# Mutating a minibinder against a PIN family toxin

The binder covers a largely helical surface where clustered acidic side chains lie beside a hydrophobic patch and a histidine-bearing stretch. This surface belongs to a putative toxin-antitoxin system toxin component of the PIN family, from Pseudomonadota. Every structure and binding effect described here is computed rather than measured.

Target sequence: MTVAADGAVVSAPIVIDNNVVLDLLVFADPATALLKEQLAVGRWRWIATRSMRDELAAVLQYPHMQHVMAGRGVDPDQVLAAVEAGAQWLDPAPKASVTCKDKDDQKFIDLAVQHGAMLLSKDKAVLCMRKRLLALGVLAQIAIK

Starting binder, 84 residues: GEEEEFEEELEEEWEEILDDVFDLDGDGELSEEERRVRRRMSRRRLQYMVNFLLRIRDKISEEEYERILELMREHVREIMRREQ

Computed backbone of the complex, before any changes:
Amino acid sequence: MTVAADGAVVSAPIVIDNNVVLDLLVFADPATALLKEQLAVGRWRWIATRSMRDELAAVLQYPHMQHVMAGRGVDPDQVLAAVEAGAQWLDPAPKASVTCKDKDDQKFIDLAVQHGAMLLSKDKAVLCMRKRLLALGVLAQIAIK
Amino acid sequence: GEEEEFEEELEEEWEEILDDVFDLDGDGELSEEERRVRRRMSRRRLQYMVNFLLRIRDKISEEEYERILELMREHVREIMRREQ
Repeated sequence: MTVAADGAVVSAPIVIDNNVVLDLLVFADPATALLKEQLAVGRWRWIATRSMRDELAAVLQYPHMQHVMAGRGVDPDQVLAAVEAGAQWLDPAPKASVTCKDKDDQKFIDLAVQHGAMLLSKDKAVLCMRKRLLALGVLAQIAIK
Repeated sequence: GEEEEFEEELEEEWEEILDDVFDLDGDGELSEEERRVRRRMSRRRLQYMVNFLLRIRDKISEEEYERILELMREHVREIMRREQ
């Protein structure tokens, strides 16, 4: 936890691509362990839009996802509830000055650029843009280190 | 450079995995209809399928991998039926 000189807790904005949300909440991937801890203590302000939530909801309904979640004892409704409770819900951001080759990733980039947020994603289409994103104030990475 | 290398590597891995998913009858060849469905599917949905298989393929038995692959094929078949 980061505490400012006057005792206030400082949290920074973070945008989390759904491929990382799945690692965090469905797969419990060890690479997300630090992210989980830092979210729990309020170090990050997780920001998201409804379209990001709707995409996750659709993915959780895929038959192979249902199969794996059932085998792991993970309830898709509880995953969505955790996302609903954990994120701050914002309006869609205007399009950023950089364009991702995968247009469906663009909404995560736009929101991160608007807020100067850290952007977590495993999508190589996003990660190949790291220098351009950094120039716009966005640190893009696979995981919290 | 780095962006070009990323695109080439992604396309190669994607094509191998996607051929397996869209080979609905398991005969090793894609029909024109299977190719058409793949082309019409959003890249984001294809990404979720590919990344899921890449995540699990070295962590489960070949039998369970094939089971998951068949669940994906059933999903593709359902999508095809709804578009009629």

Each trial mutates the incumbent, the best design so far, and is compared with it. Mutations carry forward only where stated.

## Trial 1: R67E

Problem: Binder R67, in helix 4, rests against target H67. Is predicted binding lower or higher after R67E?

Solution: Lower. E67 only grazes H67, and binder E64 loses its hydrogen bond to that histidine. Another negative charge near E64 may unsettle the arrangement.

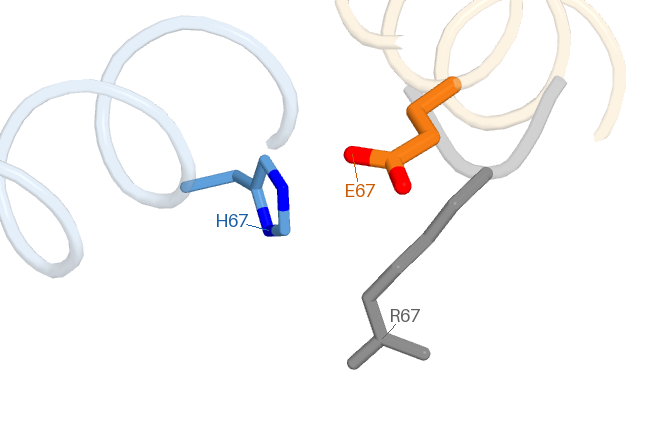
R67E beside target H67, with the old side chain gray, the new one orange and the target blue. Only one of the repeated predictions is pictured each time, with dashes for its possible hydrogen bonds; a bond that most other predictions lack is treated as absent in the text.

## Trial 2: M49N

Problem: Binder M49, in helix 3, just brushes target H64. Would M49N be worth keeping?

Solution: No, predicted binding declines sharply. No reliable bound arrangement emerges. The faint contact cannot explain this; perhaps polar asparagine disrupts the binder's own packing or helix.

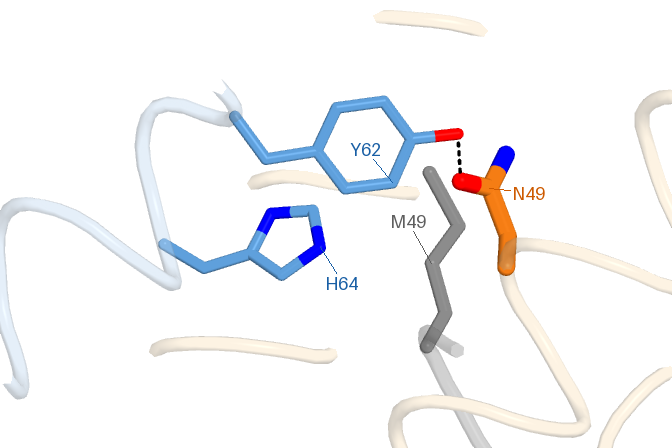
M49N near target Y62 and H64.

## Trial 3: R43E and E64Q

Problem: Binder R43, in helix 3, forms a salt bridge with target D102, while E64, in helix 4, hydrogen-bonds to target H67. Is binding lost with R43E and E64Q?

Solution: Yes, predicted binding declines. E43 scarcely meets D102, Q64 has no stable partner, and binder R45 leaves target Y62. Repulsion between E43 and D102 is plausible, but either mutation could be responsible.

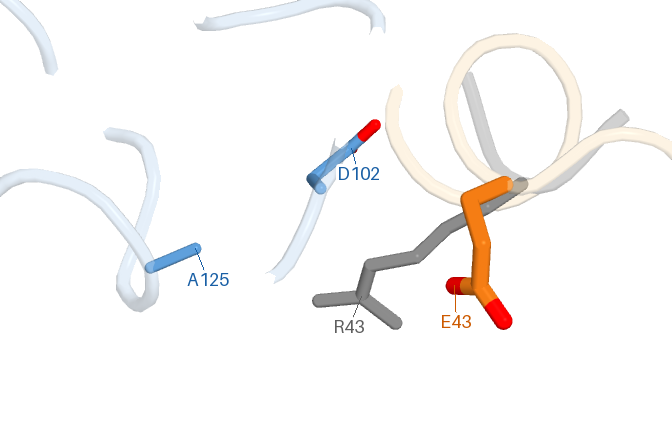
R43E with target D102 and A125.

## Trial 4: M72Q

Problem: Binder M72, in helix 4, lies against target H64. Is predicted binding lower or higher after M72Q?

Solution: Neither; it is essentially the same, and the incumbent stays. Q72 also lies against H64, suggesting that a polar side chain of similar length can serve here.

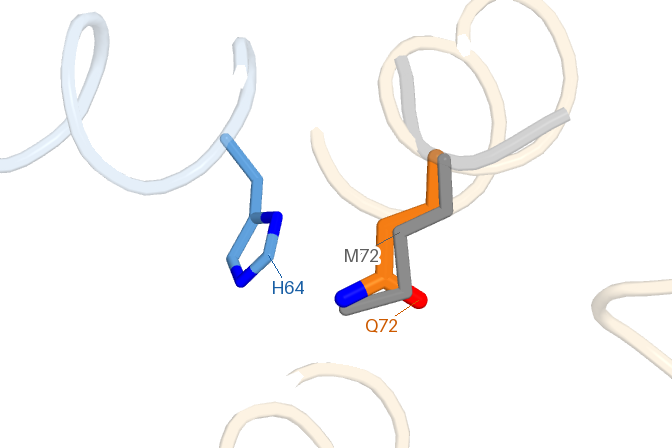
M72Q beside target H64.

## Trial 5: R45M

Problem: Binder R45, in helix 3, leans on target Y62 and hydrogen-bonds to it. Would R45M be worth keeping?

Solution: No, modelled binding declines. M45 retains the packing but not the hydrogen bond, so arginine's polar tip probably contributes.

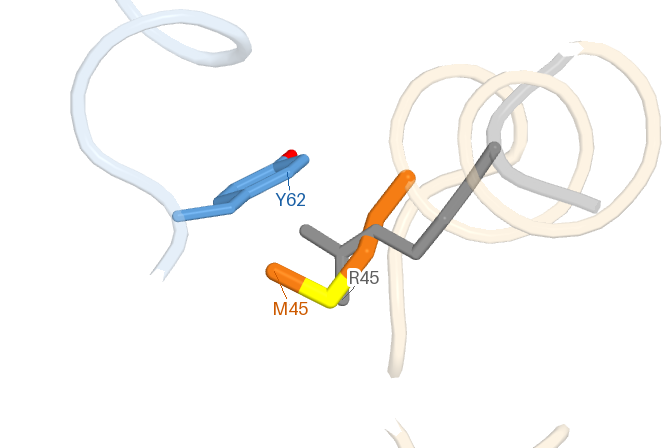
R45M beside target Y62.

## Trial 6: R55F

Problem: Binder R55, in helix 3, forms salt bridges with target D23 and D29, touches F27 and sits near the like-charged K122. Is binding lost with R55F?

Solution: Yes, predicted binding falls steeply, and the binder cannot be placed with confidence. Phenylalanine cannot pair with the aspartates, which likely outweighs any relief of repulsion from K122.

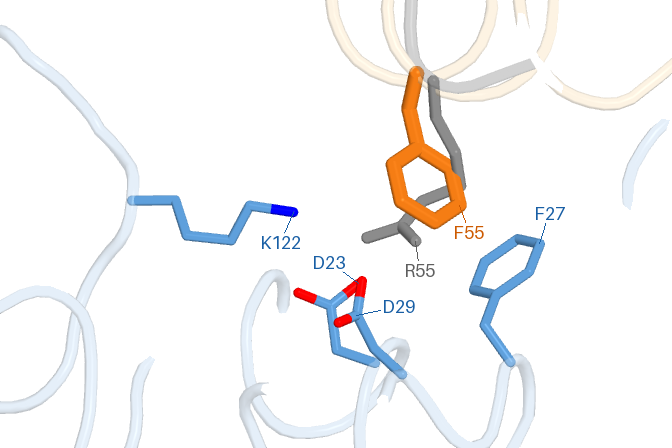
R55F overlaid on the incumbent's pose, with target D23, F27, D29 and K122.

## Trial 7: E2T

Problem: Binder E2, in helix 1, has no lasting target contact. Is predicted binding lower or higher after E2T?

Solution: Neither; it barely changes, and the incumbent stays. T2 also lacks a partner. Binder E3 and F6 lose their packing against target C128 and K124 respectively, suggesting those contacts matter little.

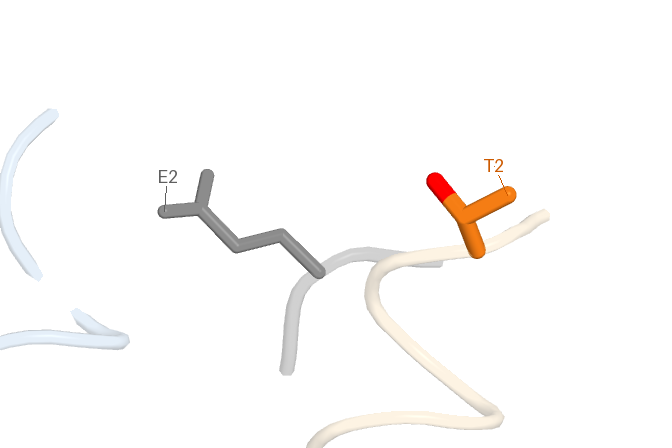
E2T with the old binder overlaid on the new pose and no target residue close enough to draw.

## Trial 8: L71Y

Problem: Binder L71, in helix 4, nestles against target H64 and H67. Would L71Y be worth keeping?

Solution: No, predicted binding is far weaker, with no dependable pose. Tyrosine's ring may be too bulky for the space beside the histidines.

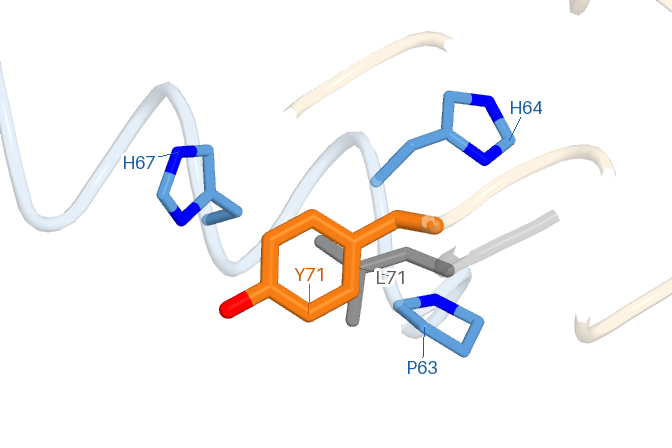
L71Y with target P63, H64 and H67.

## Trial 9: R67S and H75M

Problem: In binder helix 4, R67 contacts target H67, and H75 contacts target Y62 and P63. Is binding lost with R67S and H75M?

Solution: Yes, computed binding drops greatly, leaving the pose uncertain. Serine lacks arginine's reach and methionine lacks histidine's ring. Either might loosen helix 4's hold, but their effects cannot be separated.

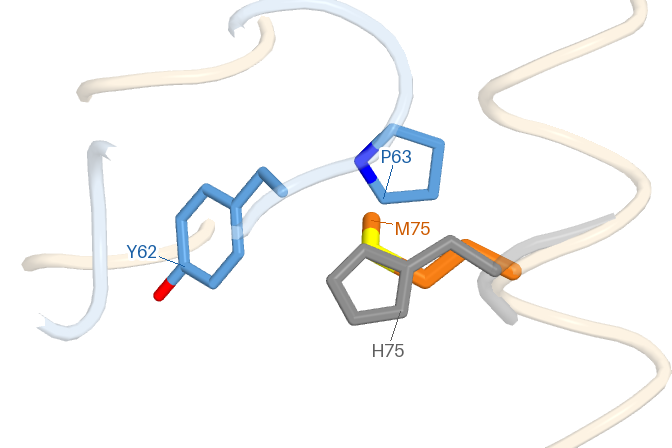
H75M with target Y62 and P63.

## Trial 10: Q47Y

Problem: Binder Q47, in helix 3, touches and hydrogen-bonds to target D123. Is predicted binding lower or higher after Q47Y?

Solution: Much lower. The complex has no trustworthy arrangement. A large aromatic ring probably fits poorly among the target's clustered aspartates.

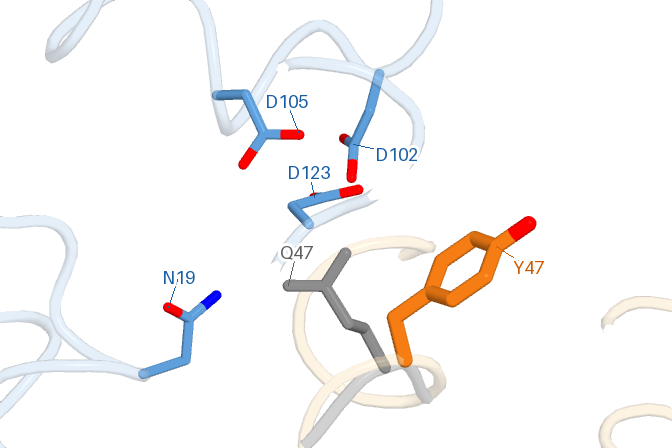
Q47Y overlaid on the incumbent's pose, with target N19, D102, D105 and D123.

## Trial 11: R45K and Q47H

Problem: Binder R45 and Q47 hydrogen-bond to target Y62 and D123 respectively. Would R45K and Q47H be worth keeping?

Solution: No, predicted binding declines severely, and the binder's placement is unresolved. Lysine keeps the charge but may miss the hydrogen bond, while histidine again puts a ring at position 47. Neither effect is isolated.

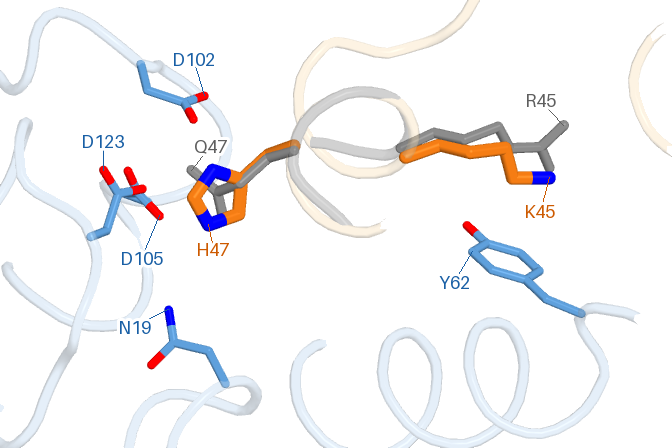
Q47H and R45K overlaid on the incumbent's pose, with target residues including Y62 and D123.

## Trial 12: L71V

Problem: Binder L71 sits against target H64 and H67. Is binding lost with L71V?

Solution: Yes, modelled binding declines. V71 touches those histidines and target P63, but binder R44 loses its salt bridges to target D17 and D105. The shorter side chain may shift the whole binder, so leucine's size seems to suit this site better than valine's or tyrosine's.

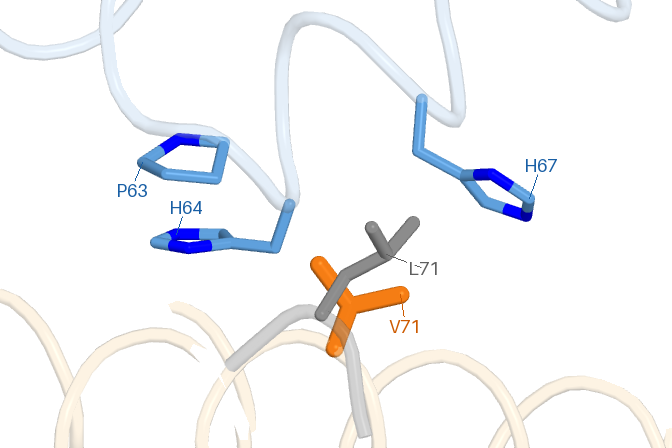
L71V with target P63, H64 and H67.

## Trial 13: E7Y and F52Q

Problem: Binder E7, in helix 1, forms a salt bridge with target K101. Binder F52, in helix 3, fits among target F27, H64, M65 and V68. Is predicted binding lower or higher after E7Y and F52Q?

Solution: Lower. Y7 moves to target K124 and A125, while Q52 keeps F27 and H64 but loses M65 and V68. Poorer coverage of the hydrophobic patch is a likely cause, though the missing salt bridge may also count.

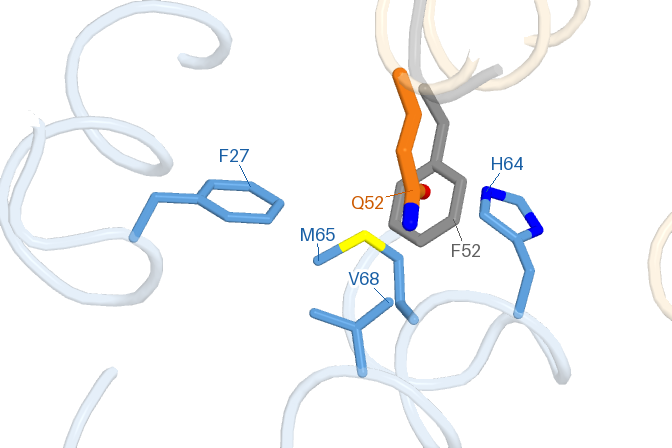
F52Q with target F27, H64, M65 and V68.

## Trial 14: F6V and E7Y

Problem: In binder helix 1, F6 lies against target K124 and C128, and E7 pairs with target K101. Would F6V and E7Y be worth keeping?

Solution: No, predicted binding declines. V6 makes no lasting contact, Y7 meets target L127, and binder E11 pairs with target K124. Helix 1 seems to settle less favorably, though neither mutation can be blamed alone.

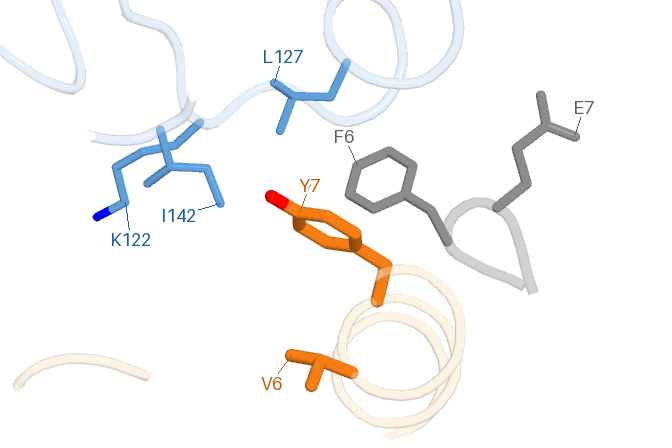
E7Y and F6V with target K122, L127 and I142, the old binder overlaid on the new pose.

## Trial 15: R44P

Problem: Binder R44, in helix 3, forms salt bridges with target D17, E55, D105 and D123 and rests against D104. Is binding lost with R44P?

Solution: Yes, predicted binding falls sharply. P44 touches only D104, and binder R55 loses its bridge to target D29. The acidic cluster probably needs arginine's positive charge, and proline may also distort the helix.

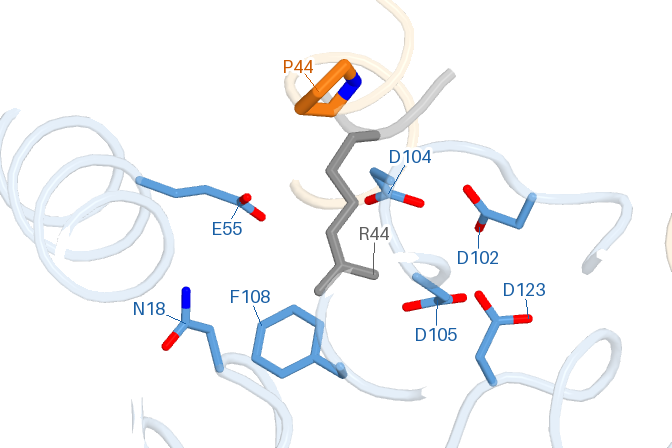
R44P with target residues including E55, D104, D105 and D123.

## Trial 16: Q47N

Problem: Binder Q47 lies against target D123 and hydrogen-bonds to it. Is predicted binding lower or higher after Q47N?

Solution: Higher, and this variant becomes the incumbent. N47 only skims D123, but binder S42 gains a hydrogen bond to target D104, binder R44 meets target F108, and binder I68 meets target H67. Some helix 1 contacts disappear. A shorter amide may let the binder settle closer, consistent with the poor showing of rings here.

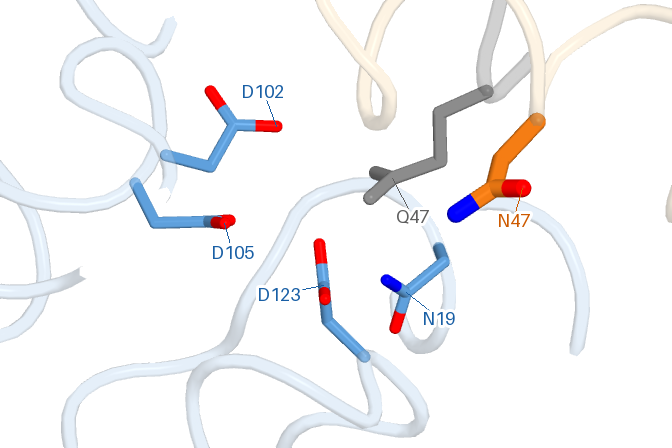
Q47N with target N19, D102, D105 and D123.

## Trial 17: Y48L and H75R

Problem: Binder Y48, in helix 3, contacts target L22, E55, V59 and Y62, with a hydrogen bond to E55 and a backbone hydrogen bond to H64. Binder H75 touches target Y62 and P63. Would Y48L and H75R be worth keeping?

Solution: No, computed binding is far weaker, and no convincing pose remains. Leucine lacks the ring and hydroxyl that likely suit this partly oily, partly acidic site, but H75R could share the blame.

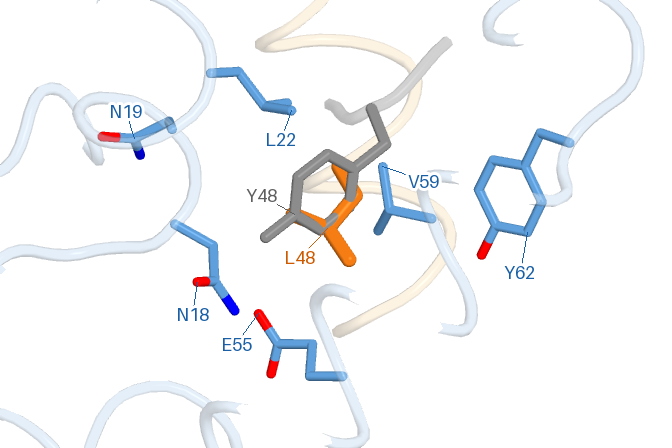
Y48L with target residues including L22, E55, V59 and Y62.

## Trial 18: M49L and E70S

Problem: Binder M49 grazes target H64, while E70, in helix 4, has no stable target contact. Is binding lost with M49L and E70S?

Solution: No, predicted binding is gained, and both mutations enter the incumbent. L49 still only grazes H64 and S70 has no partner, though binder I68 now reaches target V68. The contacts explain little. Leucine, unlike asparagine, is hydrophobic and favors helices, so it may support the fold, but the gain could equally come from E70S.

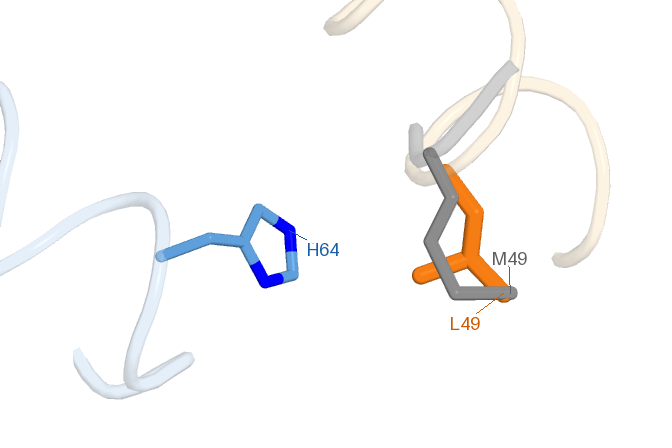
M49L near target H64.

## Trial 19: I56V

Problem: Binder I56, in helix 3, lightly brushes target F27. Is predicted binding lower or higher after I56V?

Solution: Neither; it is about the same, and the incumbent stays. V56 still brushes F27, although binder I68 leaves target H67. Such a marginal contact apparently tolerates a smaller side chain.

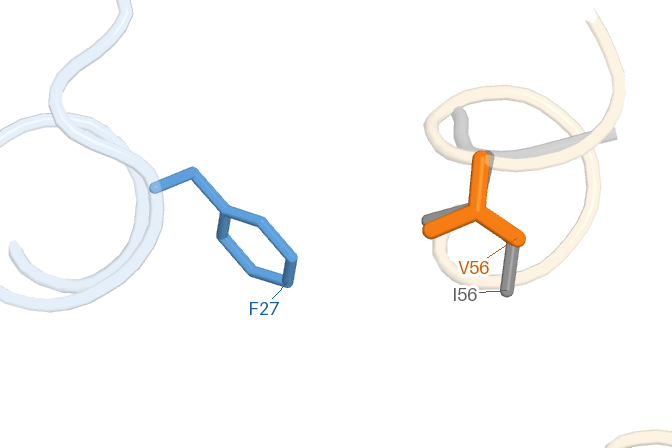
I56V near target F27.

## What the target wants

The best design carries Q47N, M49L and E70S. It is predicted to bind far better than the starting design, with a confidently modelled interface.

Final sequence: GEEEEFEEELEEEWEEILDDVFDLDGDGELSEEERRVRRRMSRRRLNYLVNFLLRIRDKISEEEYERILSLMREHVREIMRREQ

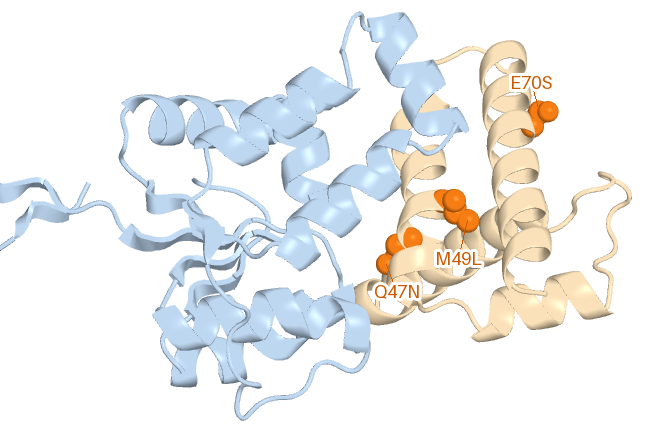
The final complex, with the target pale blue, the binder pale orange and the side chains that differ from the start as orange spheres.

The predictions favor arginines on binder helix 3 facing the target's acids: R44 for D17, E55, D105 and D123, and R55 for D23 and D29. Between them, they favor a small amide at binder position 47. Aromatic side chains also appear preferred, with binder Y48 against target L22, E55 and V59, and binder F52 against target F27, M65 and V68, although these are tested only in paired mutations.

Along the target's stretch from Y62 to V68, the predictions favor a medium-sized hydrophobic leucine at binder position 71, arginine over glutamate at 67, and possibly histidine at 75. Arginine fares better than methionine at 45, though it is not among the final design's steady contacts. Position 49 seems to need a hydrophobic side chain despite hardly touching the target, while positions 2, 56 and 72 tolerate the changes tried.

The predictions argue against removing the positive charge at binder position 44 or 55, placing bulky rings at 47 or 71, shortening 71 to valine, and putting asparagine at 49.